The starting design was a 64-residue helical minibinder against Slp, a bacterial outer membrane lipoprotein. Its second helix lay across the target's strands and reached the loops on either side. Every structure and every verdict on binding here came from computation, not measurement.

Target: MNKTKGALIFSLSFFLAACSSIPQNIKGNNQPDIQKSFVAVHNQPNLYVGQQARFGGKVINVINGKTDTLLEIAVLPLDSYAKPEIEANYQGRLLARQNGFLDPVNYRNHFVTVLGTIQGEQPGFINKVPYNFVDVNVQGIQVWHLREVVNTTYNLWDYGYGAFWPEPGWGAPYYTNAVSQVTPELVK

Starting binder: DSDLEEVLRKLKQMPEEDFNKAMQAVMAYRFFGGDEEAKQYFMKQLNITEKQFNKFIDWFKSLQ

In silico complex, binder last:
């Protein structure tokens, strides 16, 4: 193989891999485009039957059958990495049908993203209130884990701004305040 | 008719936690091809006959 041709092929492949940050098991192929609007599907589920969709949120309930599992998911919007946006507004409930056994210990109260085929709607209840669930056959599922991330911010304004100090460009800055914040983040 | 009304009456009177568990059994029965354990759990919790259960399931399937 020509080394020059090999280098170009390798660089292109590496660049394409760098553009894909969504886990393979929920990525799909976007042929046709993957449905990402839960609200649109929830409003008219029968219009979208047969479309591949990517939805996610928090697992509220796990119902195990003999050969398959039903997940009830409180749906949240997904970010550009297909992770549920923890602070976003709740969008509704999804029933996700998974072939095989999913252990409730690994799923209940965890955040997930599912790739699957929209089946329509299924009647049910949230507590005693009737509700029409969006029904999805799962093709892939990613479980996320919550981790705390520490961010520290420095405030240069206490450095003497507004006194007789010169404008920026004088010496090294002197930090008089630091604020650390802990924020939740979903990881693999 | 009176069988269905009895099941619905018992469901309405259940505490919310018990109602949720009973309806989980109905979901398992409906979606997993007639799960016998789920059926027996629901019948026992509501103290109903199989005839009453079958009428309830037929009614529940008729919902859209």
């Amino acid at each position: 193989m020509n080394k020059t041709k090999g280098a170009l092929i390798f660089s292109l492949s590496f660049f394409l891999a760098a553009c894909s940050s969504i886990p393979q098991n929920i990525k799909g192929n976007n042929q046709p485009d993957i449905q990402k609007s839960f609200v649109a599907v929830h409003n008219q589920p029968n219009l979208y039957v047969g479309q591949q969709a990517r939805f996610g949120g928090k697992v509220i309930n796990v119902i195990n059958g003999k050969t398959d599992t039903l997940l009830e998911i409180a749906v949240l919007p997904l970010d550009s990495y297909a992770k549920p946006e923890i602070e976003a507004n709740y969008q509704g409930r999804l029933l996700a049908r998974q072939n095989g056994f999913l252990d409730p210990v690994n799923y209940r109260n965890h955040f997930v993203t599912v790739l699957g085929t929209i089946q329509g709607e299924q009647p049910g209840f949230i507590n005693k209130v009737p509700y029409n669930f969006v029904d999805v056959n799962v093709q892939g599922i990613q479980v996320w884990h919550l981790r705390e991330v520490v961010n520290t911010t420095y405030n240069l304004w206490d450095y003497g701004y507004g006194a007789f100090w010169p404008e920026p460009g004088w010496g090294a800055p002197y930090y008089t305040n630091a604020v650390s914040q802990v924020t939740p983040e979903l990881v693999k | 008719d009176s069988d269905l009304e009895e099941v619905l009456r018992k469901l309405k009177q259940m505490p919310e936690e018990d109602f949720n568990k009973a309806m989980q059994a109905v979901m398992a029965y409906r979606f997993f091809g007639g799960d016998e354990e789920a059926k027996q759990y629901f019948m026992k919790q509501l103290n109903i006959t199989e005839k009453q259960f079958n009428k309830f399931i037929d009614w529940f399937k008729s919902l859209q």

At one end of that helix, binder Phe19 and Met23 rested on target Phe125, while binder Glu16 and Asn20 hydrogen-bonded to target Asn127. In the middle, binder Gln24 touched target Ile63. At the other end, binder Phe31 and Phe32 gathered around target Leu70. From the fourth helix, binder Phe60 covered target Pro123 through Phe125. This design was the first template, the running best on which each candidate was built.

## Candidate 1

Binder replacements Arg30 to Leu, Phe31 to Gln, Phe32 to Glu and Phe60 to Leu were together expected to reduce affinity. No reliable bound structure emerged. Polar side chains probably suited the greasy surface around target Leu70 less well than the two rings had, though no single replacement could be blamed.

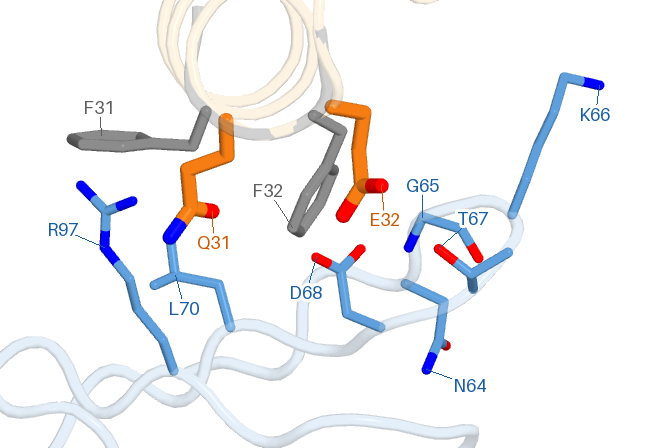
Phe31 to Gln and Phe32 to Glu, overlaid on the template near target Asp68, Leu70 and Arg97, with old side chains gray, new ones orange and target residues blue. Dashes in these pictures mark polar contacts in a single prediction; the text follows the consensus of the predictions, so the two can differ.

## Candidate 2

For Glu16 to Asn, Phe32 to Tyr, Phe60 to Tyr and Leu63 to Gly, the predicted effect was negative. The binder's placement was uncertain. Glycine removed the side chain that had met target Pro123, and a hydroxyl may have fitted poorly near target Gly65, but neither possibility was tested alone.

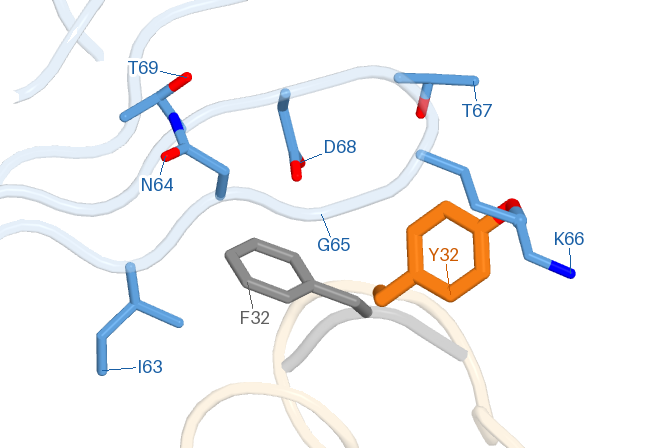
Phe32 to Tyr beside target Ile63 through Thr69.

## Candidate 3

Lys12 to Gln, Lys21 to Leu, Phe31 to Met and Tyr41 to Lys were expected to enhance affinity. Binder Met31 kept the ring's target partners, Leu70, Leu95, Arg97 and Gln122, and binder Met27 newly reached target Leu95. Position 12 kept its backbone hydrogen bond, while positions 21 and 41 made no lasting contact. Flexible methionine may have let the helix settle, although its contribution was not isolated. All four replacements entered the template.

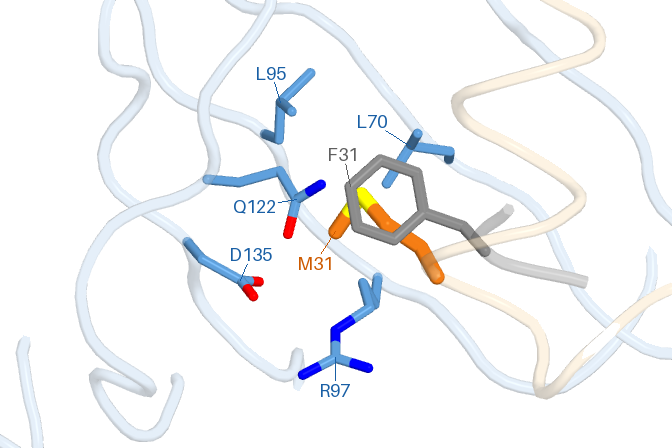
Phe31 to Met among target Leu70, Leu95, Arg97 and Gln122.

## Candidate 4

Glu16 to His, Arg30 to Ile, Phe32 to Asp and Phe60 to Arg had a strongly negative predicted effect. Without a dependable complex, only the old contacts offered clues. Charges had replaced two packed rings, and binder Asp32 may also have been repelled by target Asp68.

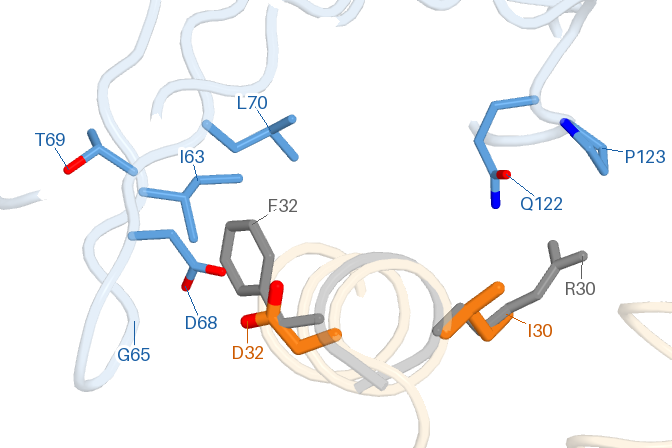
Phe32 to Asp and Arg30 to Ile, overlaid on the template near target Asp68, Leu70 and Gln122.

## Candidate 5

Phe19 to Tyr, on its own, was expected to reduce affinity sharply. The phenylalanine had nestled against target Phe125, Asn127 and Lys128; with tyrosine, the binder could not be placed reliably. The difference was one hydroxyl, suggesting that this site lacked either room or a hydrogen-bond partner for it.

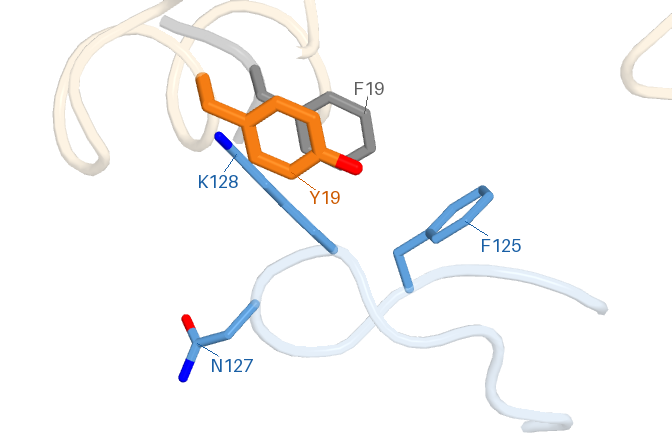
Phe19 to Tyr beside target Phe125, Asn127 and Lys128.

## Candidate 6

Phe32 to Ile left predicted affinity about the same. Isoleucine retained target Gly65, Asp68, Thr69 and Leu70 and added Arg97, while binder Met27 lost target Leu95. Apparently a branched hydrophobic side chain could do the ring's job. The template kept Phe32.

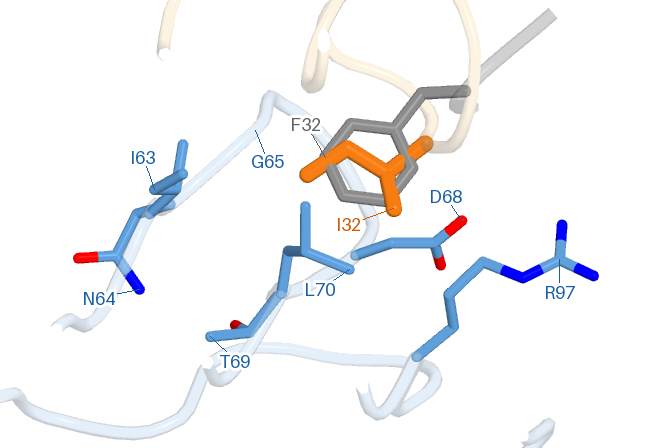
Phe32 to Ile near target Gly65, Asp68, Leu70 and Arg97.

## Candidate 7

With Gln24 to Phe, the predicted effect was large and positive. Glutamine had touched only target Ile63. The ring spread across target Asn61, Val62, Ile63, Leu70, Leu71, Glu72 and Leu95, probably burying a largely nonpolar patch that glutamine had left poorly covered.

Elsewhere, binder Asn20 gained a hydrogen bond to the backbone of target Asn127, and binder Met27 reached target Pro123 and Gly124, as though the whole helix had become better seated. Because this replacement came alone, the credit was clear. Phe24 joined the template.

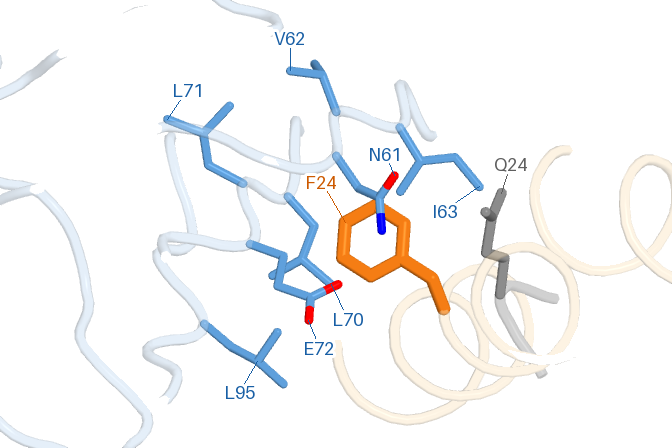
Gln24 to Phe against target Asn61, Ile63, Leu70, Glu72 and Leu95.

## Candidate 8

Gln12 to Trp, Met27 to Trp, Ala28 to Leu and Asp35 to His were expected to reduce affinity greatly. No trustworthy arrangement was found. Binder Met27 had fitted between target Leu95 and Gln122 through Gly124, and binder Ala28 had sat against target Ile63 and Leu70. Enlarging both may have pushed the helix away.

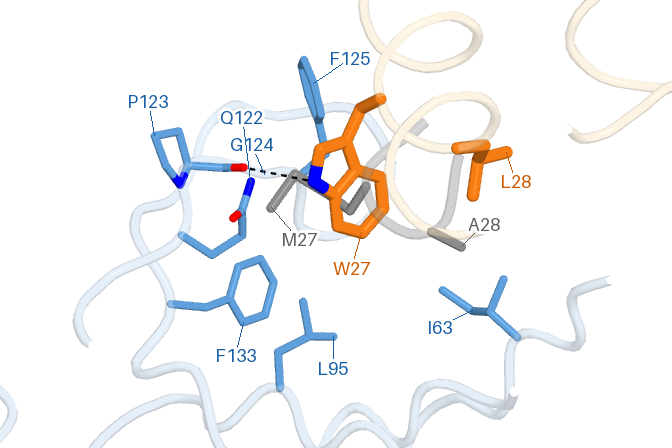
Met27 to Trp and Ala28 to Leu near target Ile63, Leu95, Gln122 and Phe133.

## Candidate 9

Next came Glu16 to Asp, Asn20 to His, Phe32 to His and Asp35 to Pro, with a strongly negative predicted effect. Binder Asp16 formed a salt bridge with target Lys128, and both histidines made new hydrogen bonds. However, binder His32 no longer covered target Gly65, Thr69 or Leu70, and Pro35 gave up the hydrogen bond to the backbone of target Lys66. Polar contacts must compete with water, which may explain why they did not repay the losses.

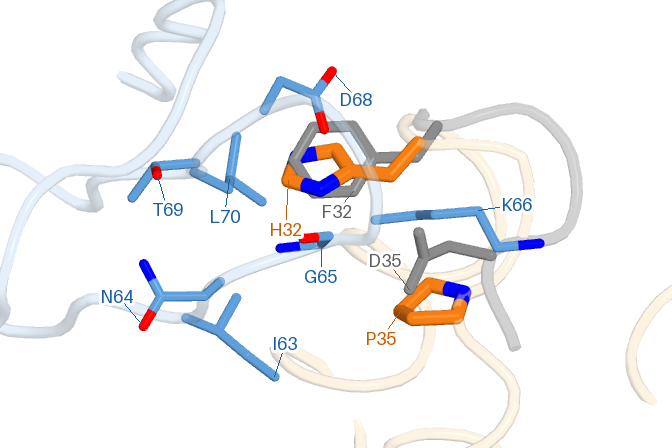
Phe32 to His and Asp35 to Pro near target Gly65, Lys66, Asp68 and Leu70.

## Candidate 10

Asp3 to Glu was neutral in the prediction. Neither side chain, on the first helix, steadily engaged the target. Binder Met27 slipped off target Pro123 and Gly124 at no apparent cost, and the template stood.

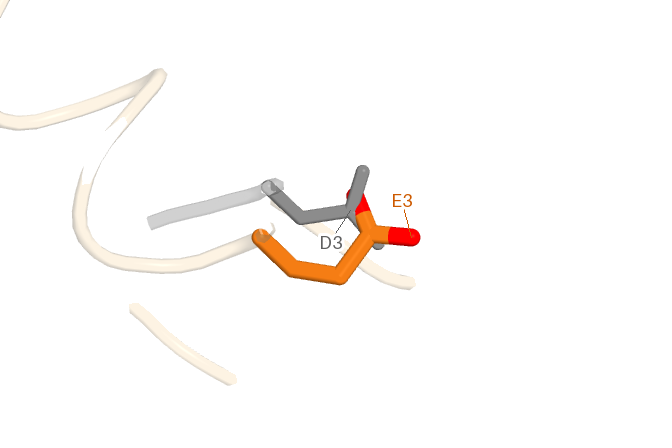
Asp3 to Glu, with no target residue close enough to draw.

## Candidate 11

Combining Glu16 to Leu, Arg30 to Trp, Met31 to Thr and Lys41 to His was expected to reduce affinity. Binder Thr31 hydrogen-bonded to target Gln122 but lost methionine's contact with target Leu70 and Leu95. Also gone were the hydrogen bonds from binder Arg30 to target Gln122 and Pro123, and from binder Lys41 to target Asn64. Any of these losses could have contributed.

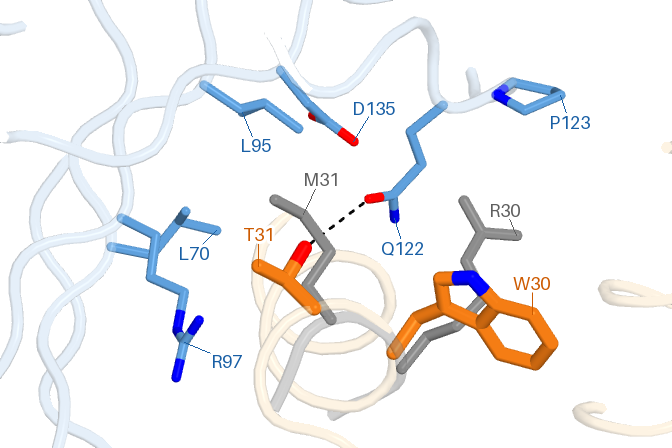
Met31 to Thr and Arg30 to Trp near target Leu70, Leu95, Arg97 and Gln122.

## Candidate 12

For Phe24 to Ser, Ala25 to Leu, Ala28 to Gly and Asp35 to Glu, the predicted effect was heavily negative. Binder Ser24 hydrogen-bonded to target Asn61 and touched target Ile63, but abandoned the rest of the ring's patch. Binder Gly28 lost target Leu70, whereas Glu35 preserved its predecessor's contacts. Given candidate 7, removing the ring was probably the main cost.

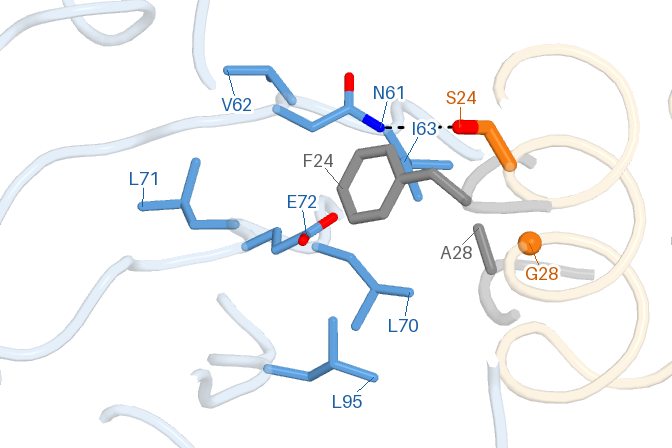
Phe24 to Ser and Ala28 to Gly facing target Asn61, Ile63, Leu70 and Leu95.

## Candidate 13

Binder Leu63 to Tyr made little difference to expected affinity. Tyrosine leaned on target Phe125, which leucine had only grazed. Binder Met31 gained target Asp135, while binder Ala28 lost target Ile63. More contact at this edge seemed to buy little, and leucine stayed.

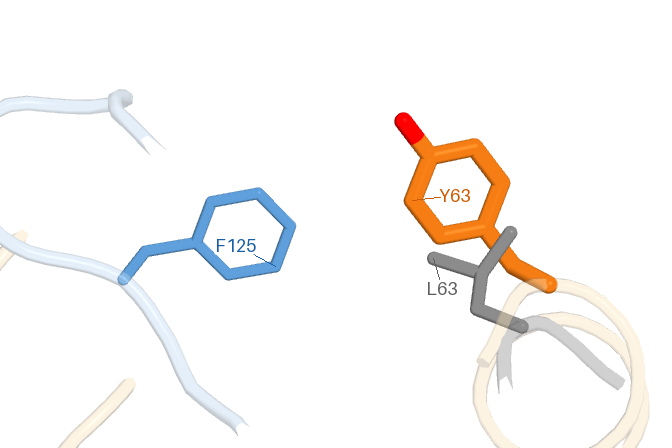
Leu63 to Tyr beside target Phe125.

## Candidate 14

After Gln12 to Ala, predicted affinity was essentially unchanged. This position bonded to target Lys128 through the binder's backbone, which alanine supplied just as well, so the longer side chain appeared dispensable. The template retained Gln12.

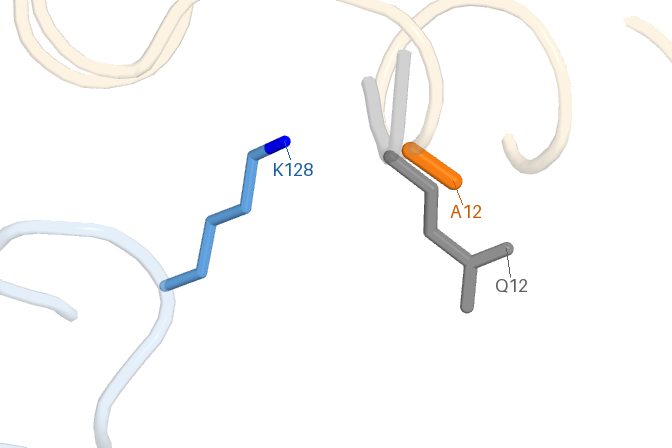
Gln12 to Ala beside target Lys128.

## Candidate 15

Pro15 to Ser, Met23 to Ile, Ile48 to Val and Phe60 to Tyr were expected to enhance affinity. Binder Tyr60 stayed on target Phe125 and added a hydrogen bond to the backbone of target Pro123. Binder Ile23 also kept target Phe125, and loop positions 15 and 48 had no persistent contact.

The new bond was a plausible contributor, but Tyr60 had also appeared in the unfavorable candidate 2, on an earlier template and in different company. Its own effect therefore remained unresolved. All four replacements were kept.

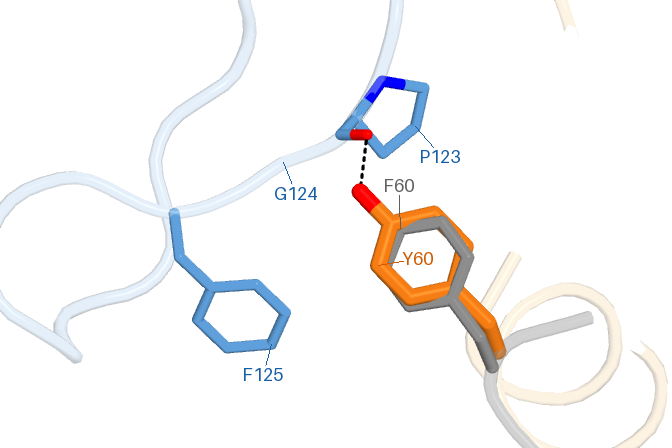
Phe60 to Tyr beside target Pro123, Gly124 and Phe125.

## The resulting design

Candidate 15 was the best overall, with predicted affinity far above that of the start.

Final binder: DSDLEEVLRKLQQMSEEDFNLAIFAVMAYRMFGGDEEAKQKFMKQLNVTEKQFNKFIDWYKSLQ

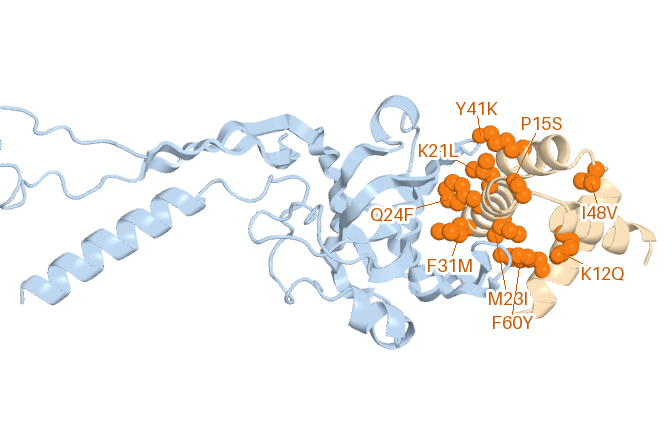
The final complex, with the target pale blue, the binder pale orange and side chains that differ from the start as orange spheres.

The predictions favored a binder helix with a closely fitted hydrophobic face. The clearest preferences were phenylalanine at 24, covering the patch around target Ile63, Leu70 and Leu95, and phenylalanine rather than tyrosine at 19, against target Phe125. Position 32 accepted either phenylalanine or isoleucine.

Less certainly, since the evidence came from grouped replacements, they favored methionines at binder positions 27 and 31, a small alanine at 28, a hydrophobic residue at 23 and an aromatic one at 60. Around that core, binder Asn20, Asp35, Lys41 and Tyr60 supplied hydrogen bonds to the target's backbone, while positions 3, 12 and 63 tolerated the single replacements tried.

What the predictions argued against was a hydroxyl on the ring at 19, extra bulk at 27 and 28, charge at 32 or 60, and trading hydrophobic coverage at 24, 31 or 32 for a hydrogen bond.